Interviewer: The site has only one aromatic residue, a phenylalanine on a strand, with leucines, prolines and a mobile-looking loop around it. It belongs to a DUF2771 domain-containing protein from Streptomyces sp. AJS327, and the binder is a 63-residue minibinder. The sequences come first.
Target sequence: MRTATAVGAVSLGLLALSACDKPTPVSTVTVGSDSASVEAACYDDGGTVLTLSKSKESQQELRDCLEKDGGKLTASTTDKVRVGVEPGTADSGWLLFVDGAPLEAPTKKSYRSFDAKELLERTDPTSGQSLPKKEATISVVQADGTKIEGVWNVTLKNDDA
Starting binder sequence: NNDEAIEFLEFFLDYLAITLEFLKGLKKSNDEKDKEVYYEIKYRLVKNLKKFIKELKEILKQQ

Co-folded model of the target and the binder:
Amino acid sequence: MRTATAVGAVSLGLLALSACDKPTPVSTVTVGSDSASVEAACYDDGGTVLTLSKSKESQQELRDCLEKDGGKLTASTTDKVRVGVEPGTADSGWLLFVDGAPLEAPTKKSYRSFDAKELLERTDPTSGQSLPKKEATISVVQADGTKIEGVWNVTLKNDDA
Amino acid sequence: NNDEAIEFLEFFLDYLAITLEFLKGLKKSNDEKDKEVYYEIKYRLVKNLKKFIKELKEILKQQ
Repeated sequence: MRTATAVGAVSLGLLALSACDKPTPVSTVTVGSDSASVEAACYDDGGTVLTLSKSKESQQELRDCLEKDGGKLTASTTDKVRVGVEPGTADSGWLLFVDGAPLEAPTKKSYRSFDAKELLERTDPTSGQSLPKKEATISVVQADGTKIEGVWNVTLKNDDA
Repeated sequence: NNDEAIEFLEFFLDYLAITLEFLKGLKKSNDEKDKEVYYEIKYRLVKNLKKFIKELKEILKQQ
């Protein structure tokens, strides 16, 4: 009976398998027939991930969440961009961020449609011209006031740029 | 109705709270990208205030 010496190697393998993260709620972005369903870049089981304030630290915490990798889609400026969230995100309230800045007021709807033009173009303040962006990262931000509860990211590549 | 109007106002106050923290945080930055974001947020704020007033009036007229 020469089997007692292998126990240590098996233990290391089991530790590696148990390192998987708990799934988060999903947000889905759809352009035409293409969809990206993503887990949150930042999420703390429905609790507060960070509280946004004027402090540099809180601003950087939110920026770090908004800059994490997410889904990828391609859109033309004539497309509709459809955003769907899970019931818990809708019940809490969420708003869309575009390239790290809030687009408009929060909603408790589980579904919103946006014009891709509004997401993929910016207004030149001096000329008033719409200027295309090569891409835009949109983010679903679940929030209660300035308490940020989750962030989901999708990058839209501009097919017209 | 009044409940819809109160909820709409509460969400707009949340938008203003978030927007204000961004403006305060970005105001003194010398980074050119941060200056562009600061300007875009201010531009969006004016647009969203106009939209908010219009929509609130519609909700209140449905009472």
What does the binder place against that phenylalanine?

Designer: The target's phenylalanine is F97, and the binder's F22, on its first helix, covers it along with L52, L62 and P102. The second helix lies over the target loop that runs from D99 to P106. Structures and binding effects alike are computed here, not measured, so whether any of these designs binds is unknown.

Interviewer: Take the second helix first. What about K51->Y?

Designer: In the parent sequence, K51 forms a salt bridge with the target's E104. The variant ranks lower, so K51 stays. The new tyrosine has no reliable modelled position, so its contacts can't be read. A likely reason is charge: tyrosine has no positive charge to offer the acid.

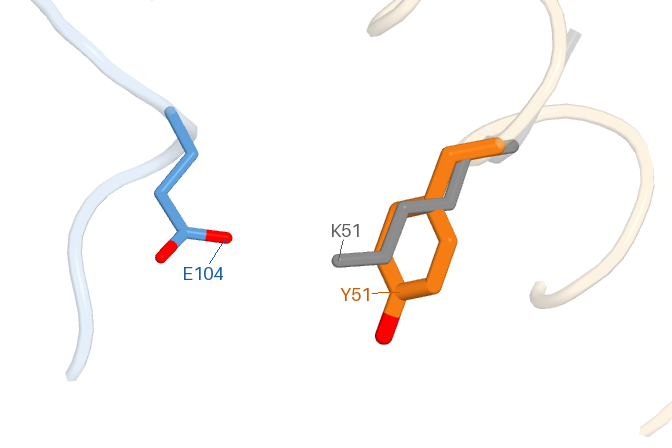
Close-up of K51->Y beside the target's E104, with the old side chain gray, the new one orange and the target's residues blue. Each close-up shows one of several predicted models, with close polar atoms joined by dashes; the text follows the consensus of the predictions, so the two can differ.

Interviewer: One turn back on the same helix is N48. What does N48->L do?

Designer: The N48 side chain hydrogen-bonds to the backbone of the target's L103. With leucine there, computed binding goes down sharply, and the parent sequence is unchanged. The model doesn't settle on a position for L48. Leucine's side chain can't form a hydrogen bond, which probably matters here.

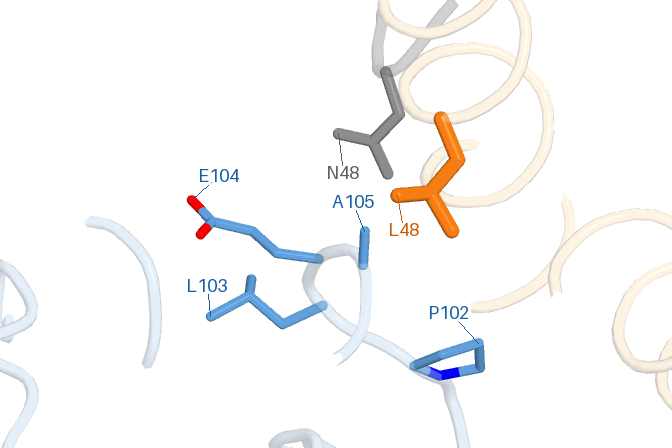
Close-up of N48->L with the target's P102, L103, E104 and A105.

Interviewer: And Y15->R, on the first helix?

Designer: Y15 lies against P102, E104 and A105 of the target loop. The arginine variant scores far below the parent sequence and is dropped. Its side chain isn't placed reliably. Arginine could in principle attract E104, so the loss suggests that a flat aromatic ring suits this proline and alanine surface better than a charged chain.

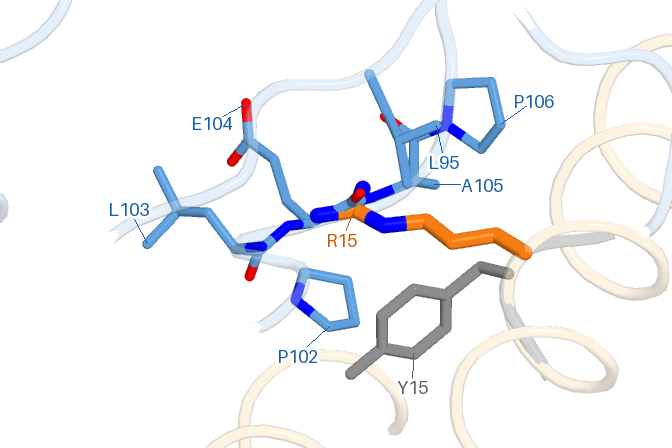
Close-up of Y15->R, the variant laid onto the earlier design's pose, with the target's L95, P102, L103, E104, A105 and P106.

Interviewer: F12 is nearby. What happens with F12->L?

Designer: F12 makes only marginal contact with the target's A105. Even so, the modelled interaction gets weaker with leucine, and F12 is kept. There is no dependable position for L12, and such a light contact doesn't explain the drop.

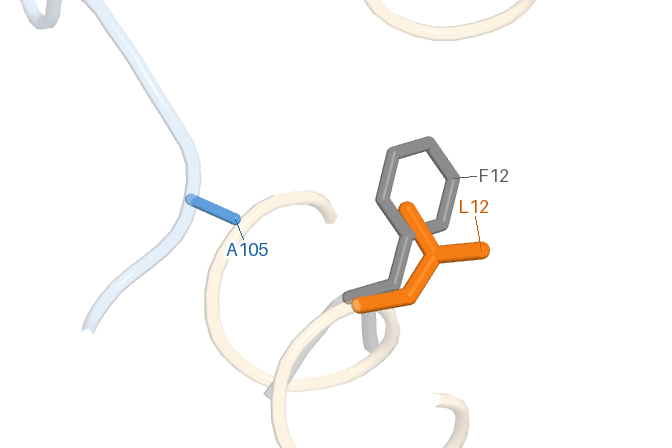
Close-up of F12->L with the target's A105.

Interviewer: Now a pair of substitutions in one variant, E21->D and F22->H.

Designer: E21 packs on the target's L52 and S53. Its side chain hydrogen-bonds to the backbone of K54, and its own backbone bonds to Q59. F22 covers L52, L62, F97 and P102. The double variant ranks far lower, and neither substitution is carried forward. Neither new side chain is modelled with any certainty. Histidine is more polar than phenylalanine, a plausible cost on a greasy surface, but this variant can't separate the two effects.

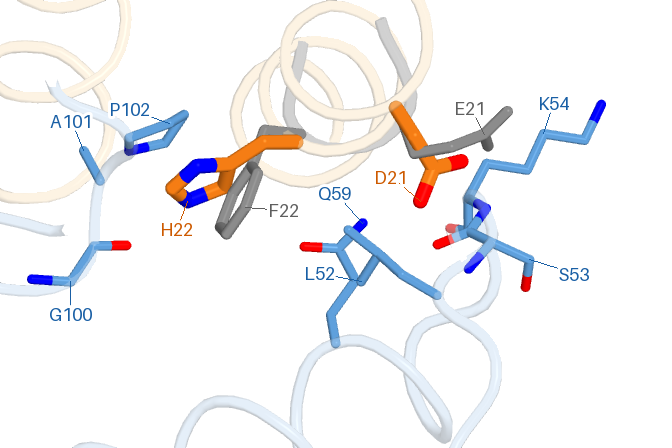
Close-up of F22->H and E21->D, the variant laid onto the earlier design's pose, with the target's L52, S53, K54, Q59, G100, A101 and P102.

Interviewer: Back to N48, this time as N48->R. Arginine can at least hydrogen-bond.

Designer: It can, and the contact at stake is the same one, to the backbone of the target's L103. Yet computed binding again falls a long way, and N48 remains. R48 has no trustworthy position either. Since arginine is polar, its greater size is the likelier problem.

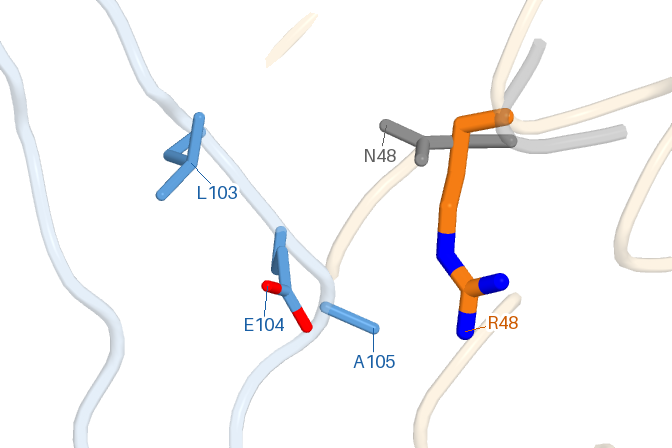
Close-up of N48->R with the target's L103, E104 and A105.

Interviewer: K24 sits against a target lysine. How does K24->E fare?

Designer: K24 packs along the target's K54. The glutamate variant scores below the parent sequence, so K24 stays. That is surprising, because glutamate should attract a lysine. The new side chain isn't placed clearly, and the contacts don't explain the result.

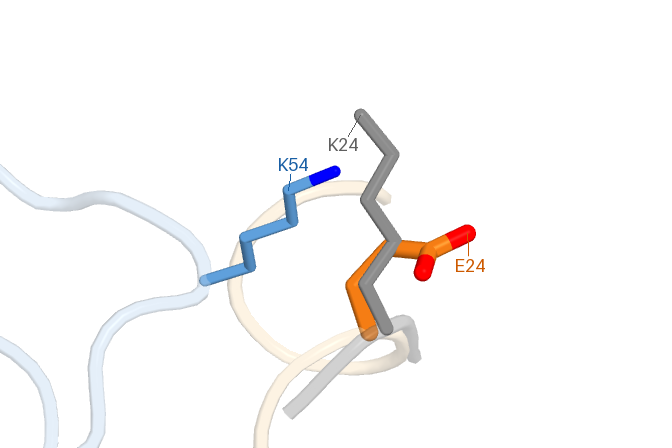
Close-up of K24->E with the target's K54.

Interviewer: Position 15 again, now Y15->F. That removes only a hydroxyl.

Designer: The tyrosine rests on the target's P102, E104 and A105. The variant ranks higher and becomes the new parent sequence. F15 keeps all three contacts, and the binder's N48 now also packs on E104. Perhaps the less polar ring is simply more at home on this surface.

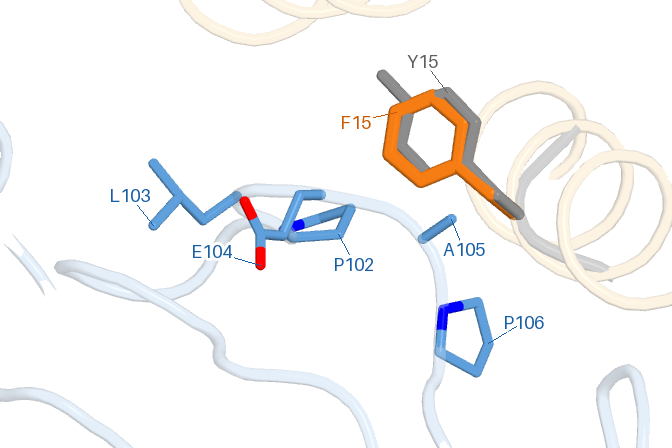
Close-up of Y15->F with the target's P102, L103, E104, A105 and P106.

Interviewer: With F15 in place, what about I18->F, further along that helix?

Designer: I18 nestles against the target's L95, G145 and T146. Phenylalanine there makes the modelled interaction much weaker, and the parent sequence keeps its isoleucine. F18 can't be positioned with any assurance. Both residues are greasy, so the larger ring may just be too big for the space.

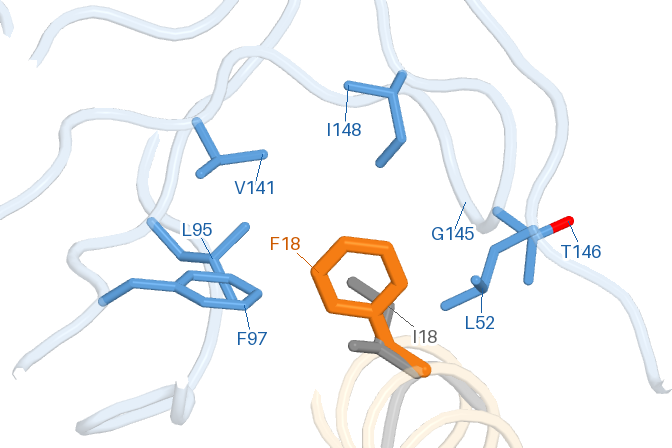
Close-up of I18->F with the target's L52, L95, F97, V141, G145, T146 and I148.

Interviewer: G25 has no side chain at all. Does G25->D make use of the space?

Designer: G25 only grazes the target's K54 and Q59. The variant scores far below the parent sequence, and the glycine is retained. D25 has no clear modelled position. An acid near a lysine sounds favorable, so the added bulk is the more likely cost.

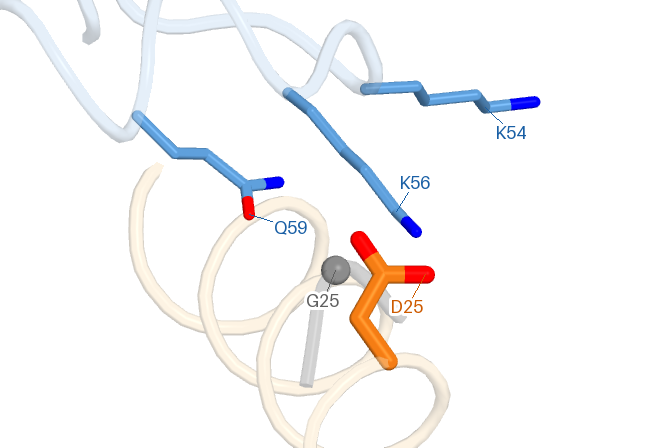
Close-up of G25->D with the target's K54, K56 and Q59.

Interviewer: Over on the second helix, what does E40->S change?

Designer: The E40 side chain hydrogen-bonds to the backbone of the target's T123. With serine, computed binding goes down, and E40 stays. S40 holds no steady contact with the target, and N48 loses its packing on E104. Serine is shorter, so it probably falls short of the strand.

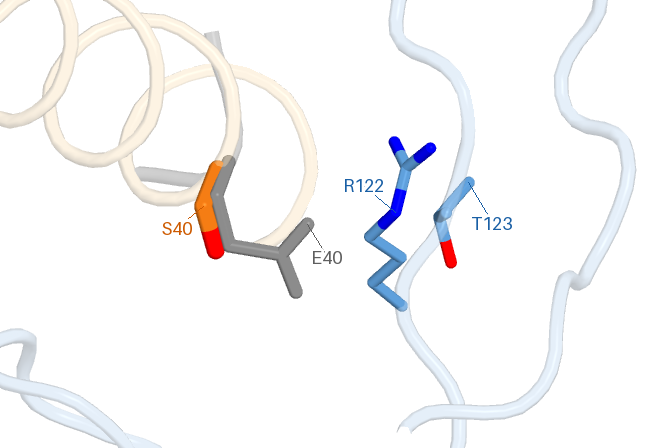
Close-up of E40->S with the target's R122 and T123.

Interviewer: E21->D was tested earlier alongside another substitution. What happens when it stands alone?

Designer: E21 still has its full set of contacts: L52 and S53, the side-chain bond to the K54 backbone, and its own backbone bond to Q59. On its own, E21->D ranks far lower, and it isn't adopted. So this substitution is costly by itself, although the earlier pair still says nothing separate about F22->H. D21 isn't modelled reliably. Aspartate has the same charge but is shorter, so reach is the likely issue.

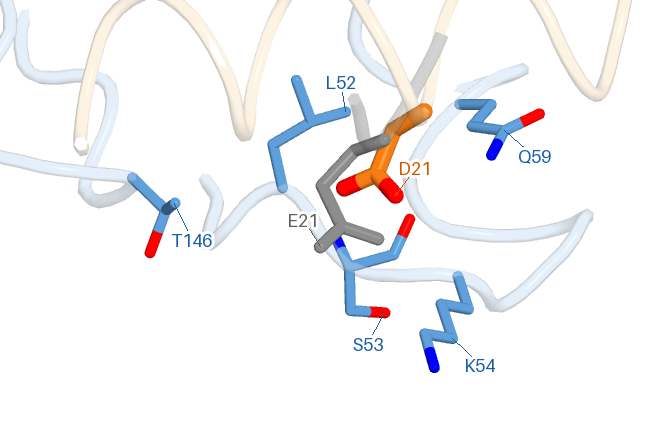
Close-up of E21->D with the target's L52, S53, K54, Q59 and T146.

Interviewer: Another pair: E7->K with F12->S.

Designer: Both old residues touch the target lightly, E7 at K108 and F12 at A105. The variant scores far below the parent sequence, and both substitutions are left out. Neither new residue has a dependable position. E7->K brings a positive charge towards a target lysine, and F12->S swaps a greasy ring for a small polar group. Either could hurt, and the pair doesn't show which does.

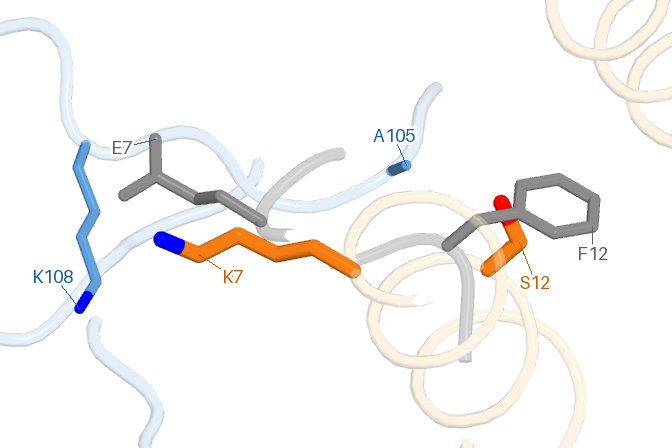
Close-up of E7->K and F12->S with the target's A105 and K108.

Interviewer: I41 faces the loop. What about I41->T, a smaller and more polar residue?

Designer: I41 packs on the target's A101. The threonine variant ranks higher and is the parent sequence from here on. T41 itself only skims A101 and P102. The gains lie elsewhere: the binder's V37 now packs on G100 and A101, and its D31 forms a salt bridge with R63, while F11 gives up its contact with T107. The slimmer side chain may let its neighbors settle closer.

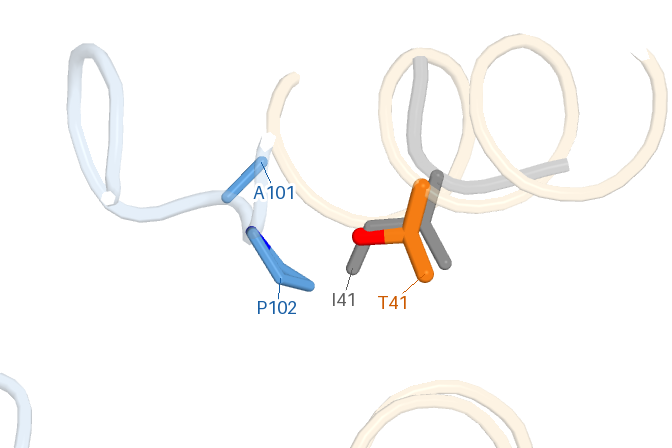
Close-up of I41->T with the target's A101 and P102.

Interviewer: Next, F11->D and E21->Q together.

Designer: F11 packs on the target's P106 and K108, and E21 has the contacts already described. The modelled interaction gets stronger, and both substitutions join the parent sequence. D11 hardly meets A105 and P106, while Q21 keeps every contact that E21 had. Glutamine matches glutamate in length, which would fit with that, but the credit can't be divided between the two.

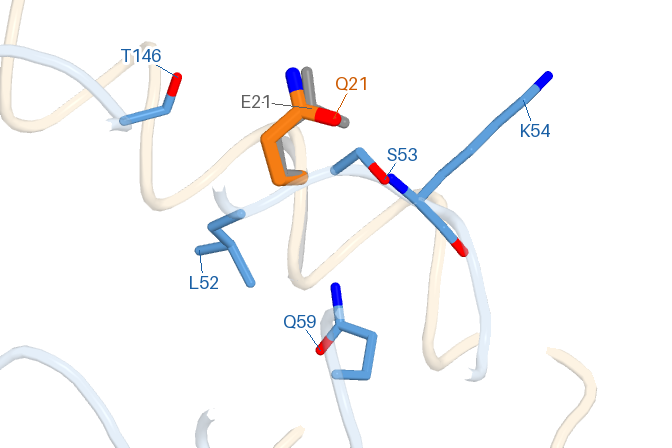
Close-up of E21->Q with the target's L52, S53, K54, Q59 and T146.

Interviewer: G25->D returns, now paired with R44->N.

Designer: G25 lightly touches K54 and Q59. R44 packs on L103, and its side chain hydrogen-bonds to the backbone of V98, A101 and P102, all on the target. Computed binding drops steeply, and the parent sequence stands. D25 now packs on Q59, but N44 keeps only the P102 bond and the L103 packing. K24 loses its packing on K54 and is left as a like charge close by. G25->D also costs a lot alone, so it is the likelier culprit, though R44->N may contribute.

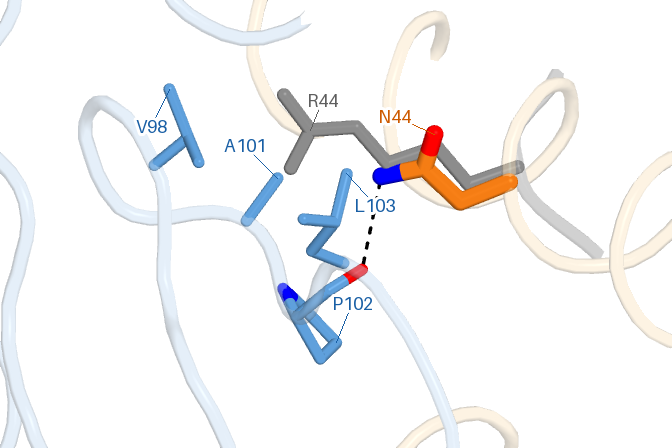
Close-up of R44->N with the target's V98, A101, P102 and L103.

Interviewer: Position 21 now holds glutamine. What about Q21->F?

Designer: Q21 packs on the target's L52 and S53, bonds through its side chain to the K54 backbone, and through its own backbone to Q59. The variant ranks far lower and is set aside. F21 actually packs on more of the target, namely L52, S53, K54 and T146, and keeps the Q59 bond. What it loses is the side-chain bond to K54, which phenylalanine can't make. The binder's L26 also comes away from Q59. Extra greasy contact doesn't seem to make up for that.

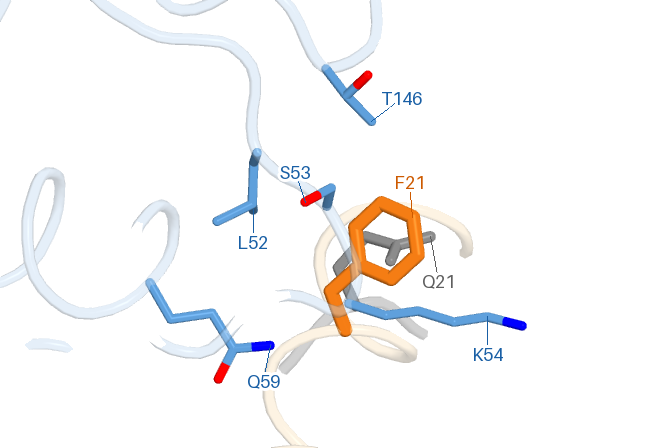
Close-up of Q21->F with the target's L52, S53, K54, Q59 and T146.

Interviewer: And D14->T with R44->N?

Designer: D14 packs on the target's P106 and G145, and R44 has the loop contacts just described. This variant scores level with the parent sequence, so nothing is carried forward. T14 keeps both of its contacts, while N44 holds only the bond to the P102 backbone. The binder's K33 also loses its salt bridge with E67. The contacts don't say why these losses cost nothing overall.

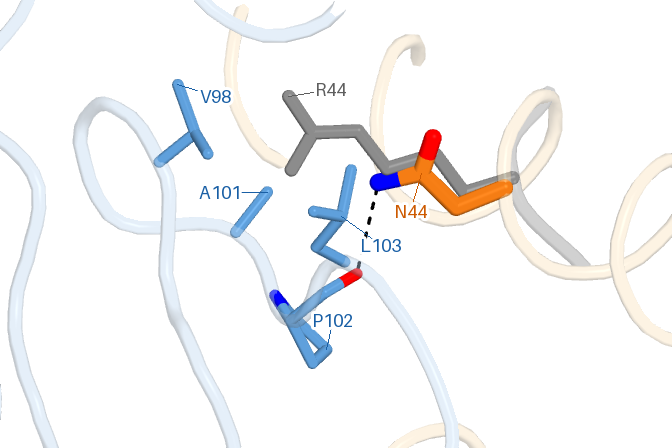
Close-up of R44->N with the target's V98, A101, P102 and L103.

Interviewer: Which sequence comes out on top?

Designer: It is the parent sequence carrying Y15->F, I41->T, F11->D and E21->Q, and it ranks far above the starting design.
Final binder sequence: NNDEAIEFLEDFLDFLAITLQFLKGLKKSNDEKDKEVYYETKYRLVKNLKKFIKELKEILKQQ

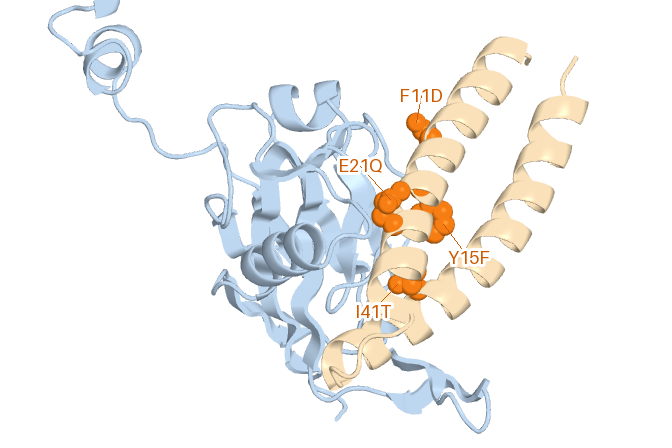
The whole final complex, target pale blue and binder pale orange, with the side chains that differ from the start as orange spheres.

Interviewer: So what does this target want from a binder?

Designer: On the first helix, the predictions favor an aromatic at 15 against P102 and A105, with phenylalanine ahead of tyrosine and arginine a poor choice. They favor isoleucine at 18, where phenylalanine is costly, and glycine at 25, where aspartate does badly alone and in a pair. Position 21 wants a side chain long enough, and polar enough, to bond to the K54 backbone. Aspartate and phenylalanine both fail there, while glutamine's edge over glutamate is unproven because it arrives with F11->D. F22 covers F97, but its only replacement, histidine, is tested alongside E21->D.

On the second helix, asparagine at 48 suits the L103 backbone better than leucine or arginine. Lysine at 51 answers E104, glutamate at 40 beats serine, and threonine at 41 beats isoleucine. R44 makes many contacts, yet asparagine there, paired with D14->T, costs nothing overall, so its importance is uncertain.

What to avoid is extra bulk at 18 and 25, and trading a well-placed polar contact for greasy surface. Nor is an opposite charge enough by itself, as K24->E shows beside K54.